Biochemist: A loop glutamate, ringed by antibody side chains, stands out on this target, a DUF6894 domain-containing protein from Rhizobiaceae.

The target sequence is: MPRFFFHILTRTNIIRDEEGTDLTDLGAARSEAIKDARGMMSMAIREGRDLSHRHIEICDAVGTLLLKVAFSEAYEPGD

The starting antibody Fv is: VH: EVQLVESGGGLVQPGGSLRLSCAASGFIFIYKSIHWVRQSPGKGLEWVARIHQLRMTTRYADSVKGRFTISADTSKNTAYLQMNSLRAEDTAIYYCSRVGDVRGLYFGYWGQGTLVTVSS VL: DIQMTQSPILLSASVGDRVTITCRASQDISNNLAWYQQRTNGSPRLLIYSASSLQSGVPSRFSGSRSGTDFTLTISSLQPEDEADYYCQQADSNPPTFGAGTKVEIK

Modelled complex:
Amino acid sequence: MPRFFFHILTRTNIIRDEEGTDLTDLGAARSEAIKDARGMMSMAIREGRDLSHRHIEICDAVGTLLLKVAFSEAYEPGD
Amino acid sequence: EVQLVESGGGLVQPGGSLRLSCAASGFIFIYKSIHWVRQSPGKGLEWVARIHQLRMTTRYADSVKGRFTISADTSKNTAYLQMNSLRAEDTAIYYCSRVGDVRGLYFGYWGQGTLVTVSS
Amino acid sequence: DIQMTQSPILLSASVGDRVTITCRASQDISNNLAWYQQRTNGSPRLLIYSASSLQSGVPSRFSGSRSGTDFTLTISSLQPEDEADYYCQQADSNPPTFGAGTKVEIK
């Protein structure tokens, strides 16, 4: 089972994921990144902070960028 | 400085319950999975459970599935291991642990451990 | 689950000796192996990760190597503070699994 690494890009920093997660494919990895983004945004909104500018970079075990997911993809406009 | 401090160990009868705590400090708690690893004379070091806090996902060793529950309270920077239906073979020192600052599932940070004794 | 077979179970050596501990994985794990030290009444301490990479703060007398599924921890010149139990752990597949340990005693 492939291992994916979920690095969080902020305006000034990268919060690195060194443990990784074993998932079946890249589609499953994208779904997990959406959950991470929702979790962080939910906590931040309660404190009046907007994290919509952040991204998650999904990488493989050798560090190859496979997909970049914006936090703004974690919600739908107008709903 | 990363610190992990376990508490809640003790003597308990077979079939009983116990809840362990792991107080974490020195890092942003929600960004790191918390693991429990136990050590017994009979089985040595054995991984027990993991919680990934942002995703709210948990994993368990087969030997404890259905009996143990890992959880976390992010407001207290504390992970918990609820142990039910305890058996003699659950007797061990229980450590909480976090991966080190290197890539891979390498346990770079460990608490001091808490002893759980399951005996009549 | 991947089984990790450690040898020897017990090793007795003098200060200054070169000490070698081995660990064999039941299947290919690439370089995904760690070594830990545990002194009496202490917690495990990560020494080596990725089979051969030295963890920060660990003395350079410790080294690791790999040949296929066989892994070796070497202490080039044993010191009194190296008296401890040593464990390997595979990090290739879940669940992570540990060897049964090697006790290193000072004569």
């Amino acid at each position: 089972m492939p291992r994916f690494f979920f690095h969080i890009l902020t305006r000034t920093n990268i919060i690195r994921d060194e443990e990784g997660t074993d998932l079946t494919d890249l589609g499953a990895a994208r779904s997990e990144a959406i959950k991470d983004a929702r979790g962080m945004m939910s906590m931040a909104i309660r404190e009046g902070r907007d994290l919509s500018h952040r991204h998650i970079e999904i990488c493989d075990a050798v560090g190859t960028l496979l997909l970049k997911v914006a936090f703004s993809e974690a919600y739908e406009p107008g709903d | 400085e990363v610190q992990l401090v376990e508490s809640g160990g003790g003597l308990v009868q077979p079939g009983g319950s116990l809840r362990l705590s792991c107080a974490a400090s020195g890092f942003i708690f929600i960004y790191k999975s918390i693991h429990w690893v136990r050590q017994s004379p009979g089985k040595g070091l054995e991984w027990v459970a993991r919680i990934h806090q942002l995703r709210m996902t948990t994993r368990y060793a087969d030997s404890v599935k259905g009996r143990f529950t890992i959880s976390a309270d992010t407001s207290k920077n504390t992970a918990y291991l609820q142990m039910n239906s305890l058996r003699a073979e659950d007797t061990a020192i229980y450590y909480c642990s976090r991966v080190g600052d290197v890539r891979g599932l390498y346990f770079g940070y460990w608490g001091q451990g808490t002893l759980v004794t399951v005996s009549s | 689950d991947i089984q990790m077979t450690q040898s020897p179970i017990l090793l007795s050596a003098s200060v200054g000796d070169r000490v070698t501990i081995t660990c064999r994985a039941s299947q290919d794990i690439s370089n995904n192996l760690a070594w830990y030290q545990q002194r009496t009444n202490g917690s495990p301490r990560l020494l080596i990760y990725s089979a051969s990479s030295l963890q920060s703060g660990v003395p350079s007398r410790f080294s690791g190597s790999r040949s296929g599924t066989d892994f070796t921890l070497t202490i080039s010149s044993l010191q009194p503070e190296d008296e401890a139990d040593y464990y390997c752990q595979q990090a290739d597949s879940n669940p992570p699994t540990f060897g049964a340990g090697t006790k290193v005693e000072i004569k």

Structural biologist: That is Glu19, numbering sequentially along each chain; residues without VH or VL are the target's. Nearby, a helix presents acidic Glu32 and Asp36, then Met40 and Met43. All structures and binding outcomes here are computed estimates, not measurements.

Biochemist: Take the starting design as the reference. With VH leucine 54 to asparagine, VH arginine 55 to lysine and VL serine 93 to alanine, would binding remain the same?

Structural biologist: No, it is predicted to decrease. In CDR-H2, VH Asn54 hydrogen-bonds to Asp36 but gives up leucine's packing on Met40. VH Lys55 keeps the Asp36 salt bridge, losing arginine's bridge to Glu32 and contacts with Phe6 and Thr21. VL 93 only grazes Arg3 either way. No mutation can be blamed individually.

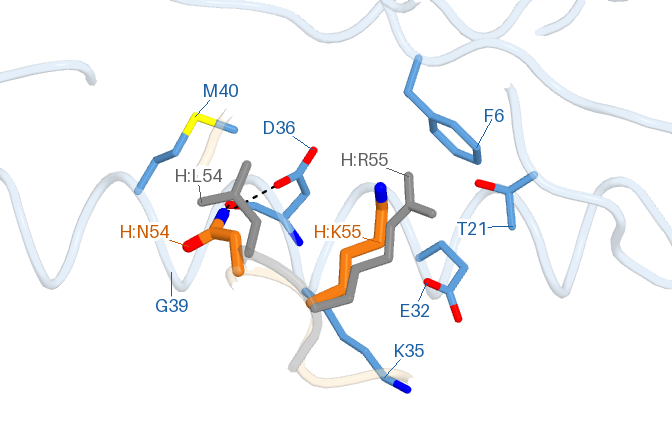
VH arginine 55 to lysine and leucine 54 to asparagine near Glu32, Asp36 and Met40, with old side chains gray, new ones orange and target residues blue. These views use one predicted model apiece and draw its polar contacts as dashes; only those that persist from model to model count as bonds in the text.

Biochemist: Is binding preserved, improved or reduced following VH leucine 54 to glutamate?

Structural biologist: Greatly reduced, in a prediction that finds no reliable pose. Leucine rests against Asp36 and Met40, so glutamate probably sacrifices hydrophobic packing while setting acid against acid.

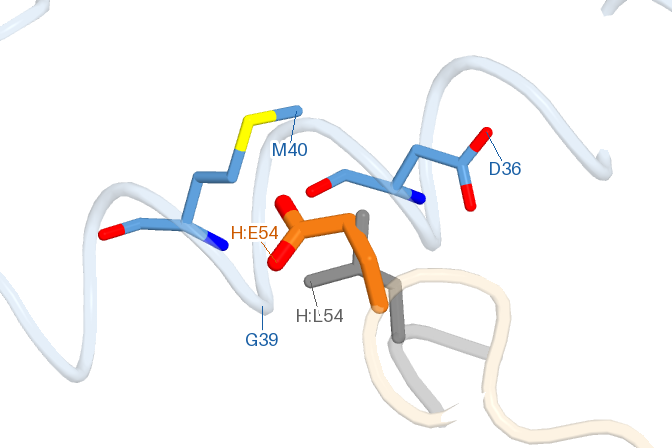
VH leucine 54 to glutamate, overlaid on the reference pose near Asp36 and Met40.

Biochemist: If the binder carried VH arginine 50 to glutamate, would binding get stronger?

Structural biologist: No, it is expected to weaken. This CDR-H2 arginine forms a salt bridge with Glu19. Glutamate puts a negative charge there instead, presumably turning attraction into repulsion.

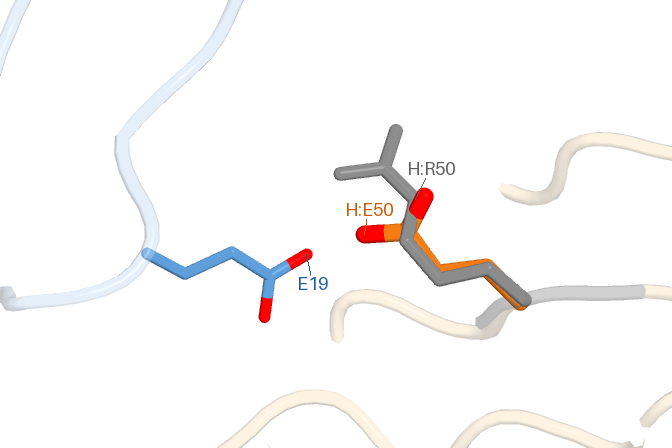
VH arginine 50 to glutamate beside Glu19.

Biochemist: Would it bind better or worse after VH arginine 103 to histidine?

Structural biologist: Better, by prediction, so this variant becomes the reference. In CDR-H3, the arginine sits near the similarly charged Arg16, and mostly neutral histidine probably relieves that repulsion. It still packs on Phe5 and hydrogen-bonds to Ala61's backbone, while its own backbone now bonds to Glu18. VH Arg50 also settles against Glu19, and VH Leu54 against Gly39.

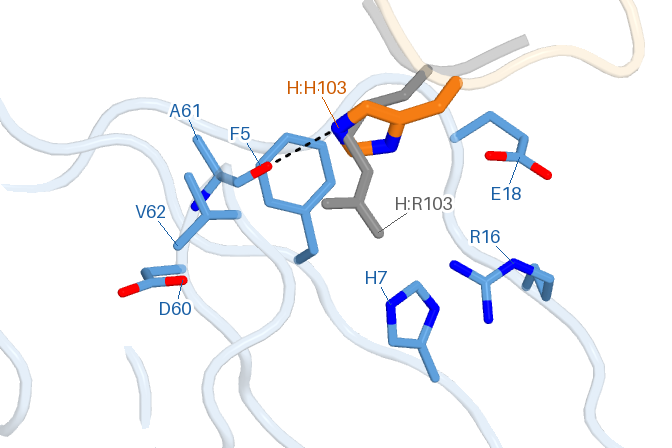
VH arginine 103 to histidine among Phe5, Arg16, Glu18 and Ala61.

Biochemist: Does combining VH leucine 54 to glutamine, arginine 55 to valine and leucine 105 to phenylalanine make it stickier?

Structural biologist: No, far less sticky in the model, with no trustworthy placement. The mutations remove leucine's packing on the helix and arginine's salt bridges, and enlarge a CDR-H3 residue lying against Glu19. Any could contribute.

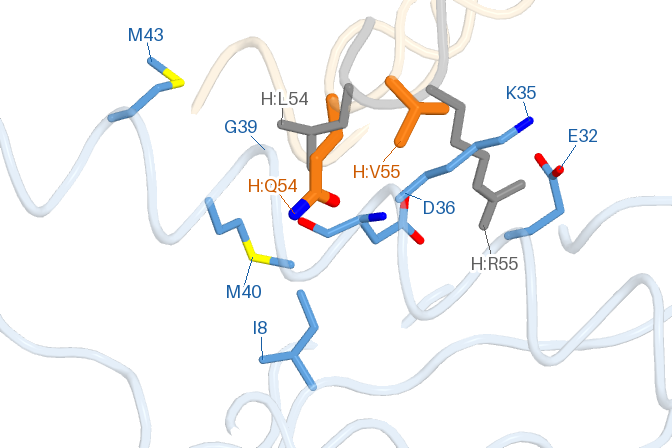
VH arginine 55 to valine and leucine 54 to glutamine, overlaid on the reference pose near Glu32, Asp36 and Met40.

Biochemist: If VH arginine 55 to threonine were the only difference from the reference, would binding hold?

Structural biologist: No, predicted binding falls sharply, and the pose becomes uncertain. Short, neutral threonine cannot form arginine's salt bridges with Glu32 and Asp36, which likely anchor this loop.

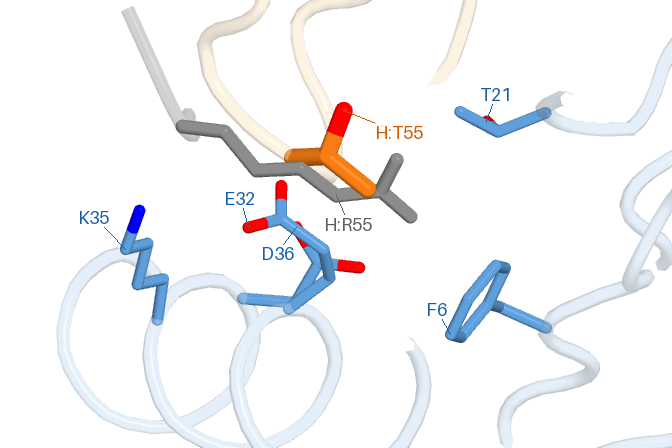
VH arginine 55 to threonine, overlaid on the reference pose near Phe6, Glu32 and Asp36.

Biochemist: Does VH valine 99 to lysine preserve, improve or reduce binding?

Structural biologist: It strongly reduces computed binding, leaving no dependable pose. This CDR-H3 valine packs against Glu19. Lysine's charge looks complementary, but its long side chain may not fit so crowded a spot.

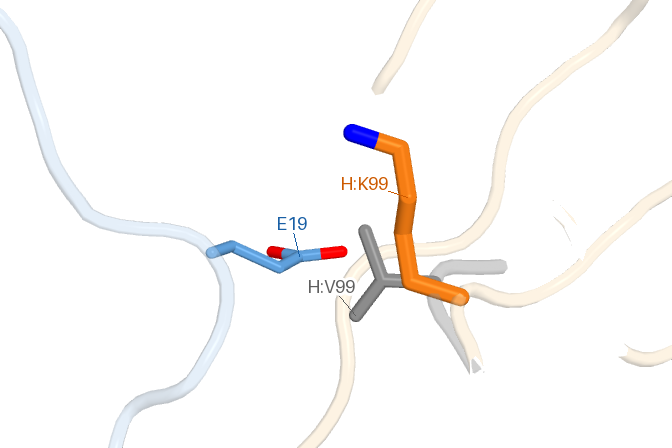
VH valine 99 to lysine beside Glu19.

Biochemist: With VH tyrosine 31 to glutamine, would binding strengthen?

Structural biologist: No, it is predicted to weaken greatly. This CDR-H1 tyrosine packs against Ile8, Ile15 and Met40 and hydrogen-bonds to Arg54; glutamine retains only Ile15. VH Ser33 gains a bond to Glu19, but VH Lys32, Leu54 and Arg55 lose contacts. The ring seems needed to span this hydrophobic patch.

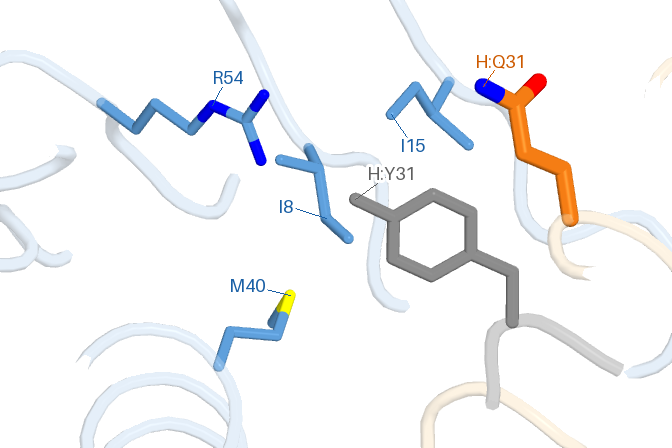
VH tyrosine 31 to glutamine among Ile8, Ile15, Met40 and Arg54.

Biochemist: Is binding better or worse after VL aspartate 92 to tyrosine?

Structural biologist: Worse, according to the prediction. This CDR-L3 position bonds to Arg3 through its backbone, before and after. VH Lys32 loses its hydrogen bond to Arg16's backbone, but the local contacts offer no clear explanation.

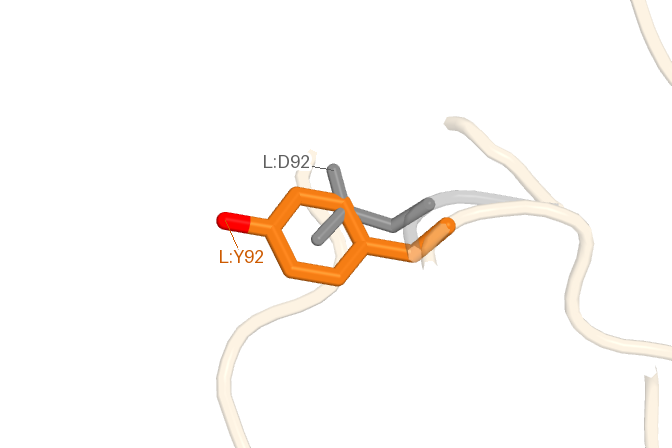
VL aspartate 92 to tyrosine, with no target residue close enough to draw.

Biochemist: Do VH histidine 103 to lysine, VH leucine 105 to isoleucine and VL asparagine 94 to serine make it stickier?

Structural biologist: No, the modelled binder is much less sticky. VH Lys103 keeps Phe5 and Ala61 but loses the Glu18 bond. VH Ile105 still touches Glu19, and VL Ser94 now bonds to Asp22 through its backbone. The pose shifts, separating VH Ile30 from Met43 and VH Tyr31 from Ile8 and Met40. That lost packing may matter, though its cause is unclear.

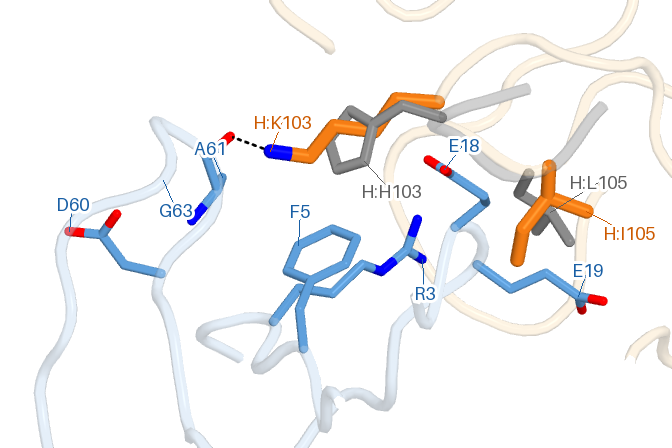
VH histidine 103 to lysine and leucine 105 to isoleucine near Phe5, Glu18, Glu19 and Ala61.

Biochemist: Would binding stay the same with only VH arginine 55 to tyrosine?

Structural biologist: No, it drops steeply in the prediction, without a credible pose. Tyrosine offers bulk but no positive charge for Glu32 and Asp36, suggesting that size alone cannot replace arginine.

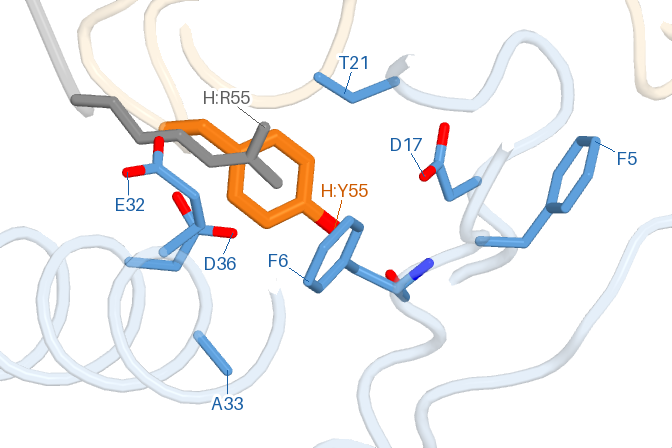
VH arginine 55 to tyrosine, overlaid on the reference pose near Phe6, Glu32 and Asp36.

Biochemist: Is binding preserved, improved or reduced by VH tyrosine 31 to glutamate, VH leucine 105 to isoleucine and VL serine 93 to asparagine?

Structural biologist: Heavily reduced, as modelled. VH Glu31 keeps only Ile15, and VH Ile30 leaves Met43. VH Ile105 stays against Glu19, while VL Asn93 merely brushes Arg3 and Asp22. The resemblance to VH Gln31 suggests the missing ring, though this variant cannot isolate it.

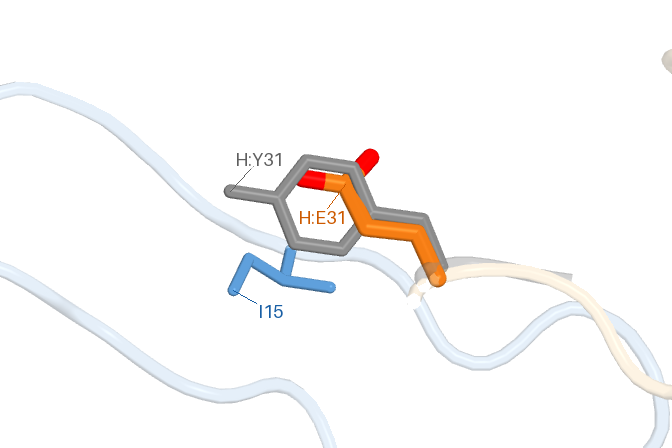
VH tyrosine 31 to glutamate near Ile15, with the reference binder overlaid on the new pose.

Biochemist: If it carried VH arginine 50 to leucine, valine 99 to leucine and glycine 104 to valine, would binding get stronger?

Structural biologist: No, it is expected to be far weaker, and no convincing pose emerges. The Glu19 salt bridge is removed, and the other mutations add bulk nearby, possibly disturbing the backbone hydrogen bond between VH Gly104 and Glu18.

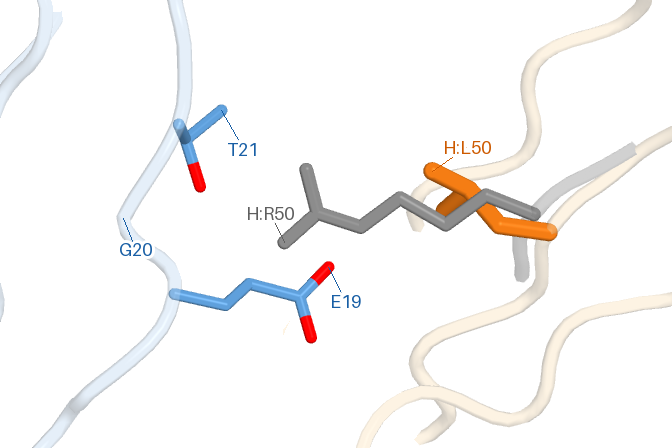
VH arginine 50 to leucine, overlaid on the reference pose near Glu19, Gly20 and Thr21.

Biochemist: Would it bind better or worse after VH lysine 32 to tyrosine, VH valine 102 to glycine and VL asparagine 94 to serine?

Structural biologist: Much worse, the prediction says, with the pose unresolved. In the reference, VH Lys32 hydrogen-bonds to Arg16's backbone, VL Asn94 bonds to Asp22, and VH Val102 skims Glu18. Disrupted polar contacts are a plausible cause, but the effects cannot be separated.

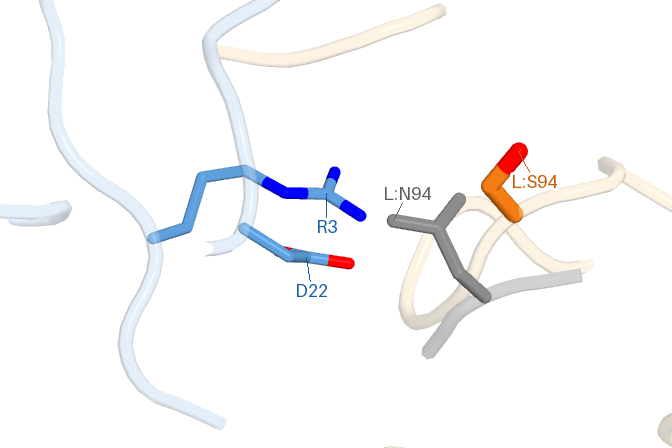
VL asparagine 94 to serine near Arg3 and Asp22.

Biochemist: Do VH arginine 50 to lysine, VH arginine 55 to lysine and VL aspartate 92 to alanine make it stickier?

Structural biologist: Yes, it is predicted to be stickier, and becomes the reference. VH Lys50 keeps the Glu19 salt bridge. VH Lys55 bridges Glu32 and Asp36 and bonds to Lys35 through its backbone, though it leaves Phe6 and Thr21. VL Ala92 retains the backbone bond to Arg3.

Elsewhere, VH Lys32 gains a salt bridge to Glu18 and VH Ser33 bonds to Glu19. However, VH Asp101 nears the like-charged Glu18, VH His103 loses its Glu18 bond, and VH Val99 leaves Glu19. Credit belongs to the combination, since VH Lys55 also appears in an earlier variant predicted to be weaker.

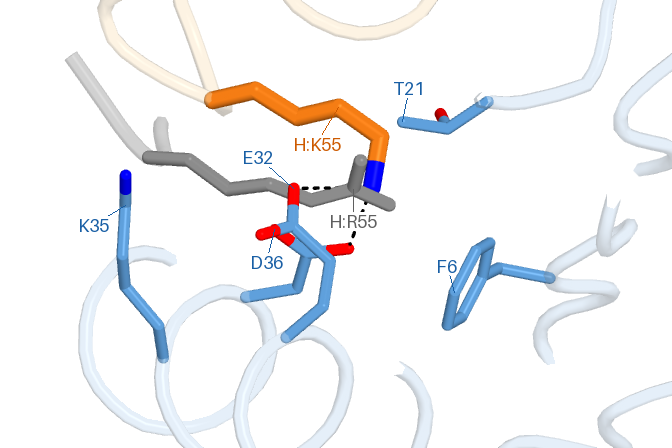
VH arginine 55 to lysine near Glu32, Lys35 and Asp36.

Biochemist: With VH serine 33 to leucine, lysine 50 to valine and leucine 54 to proline, would binding remain the same?

Structural biologist: No, computed binding decreases greatly, with no reliable pose. Glu19 loses hydrogen-bonding and salt-bridge partners, while proline may distort CDR-H2 where leucine meets the helix. Their individual shares are unknown.

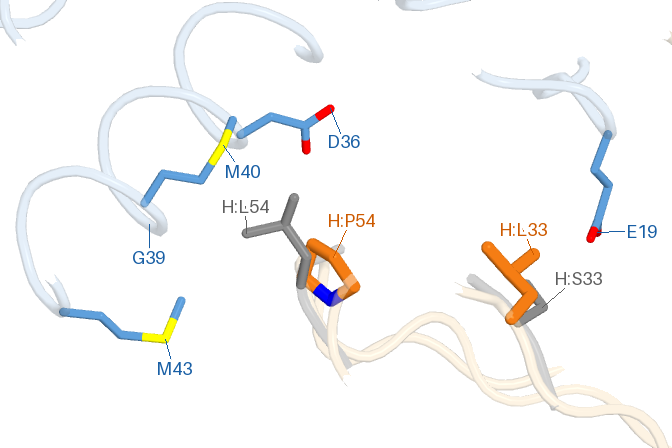
VH leucine 54 to proline and serine 33 to leucine, overlaid on the reference pose near Glu19, Asp36 and Met40.

Biochemist: Which design comes out best overall?

Structural biologist: The one carrying VH Lys50, Lys55 and His103 with VL Ala92. It is predicted to bind far better than the start, through a confidently modelled interface.

Its sequence is: VH: EVQLVESGGGLVQPGGSLRLSCAASGFIFIYKSIHWVRQSPGKGLEWVAKIHQLKMTTRYADSVKGRFTISADTSKNTAYLQMNSLRAEDTAIYYCSRVGDVHGLYFGYWGQGTLVTVSS VL: DIQMTQSPILLSASVGDRVTITCRASQDISNNLAWYQQRTNGSPRLLIYSASSLQSGVPSRFSGSRSGTDFTLTISSLQPEDEADYYCQQAASNPPTFGAGTKVEIK

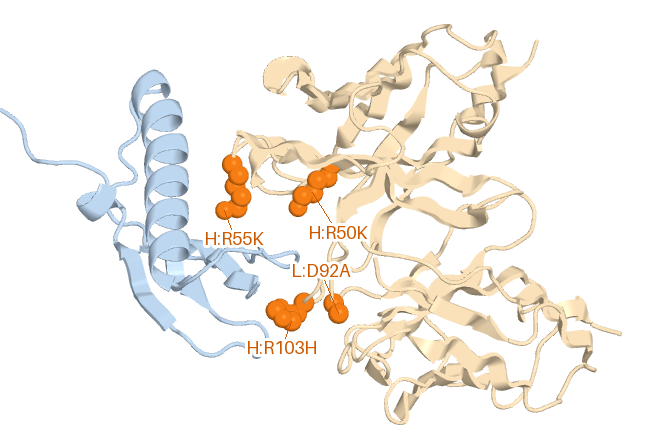
The final complex, target pale blue and binder pale orange, with side chains that differ from the start as orange spheres.

Biochemist: So what does this target want from a binder?

Structural biologist: The predictions favor positive charge at VH 50, facing Glu19, and at VH 55, facing Glu32 and Asp36. They favor VH Tyr31 across the hydrophobic patch, VH Leu54 against the helix, and histidine over arginine at VH 103, near Arg16. VH Lys32, Ser33, His35 and Gly104 supply hydrogen bonds to the loop bearing Glu19, while CDR-L3 holds Arg3 and Asp22.

They disfavor acids at VH 50 or 54, uncharged residues at VH 55, losing the ring at VH 31, lysine at VH 99 and tyrosine at VL 92.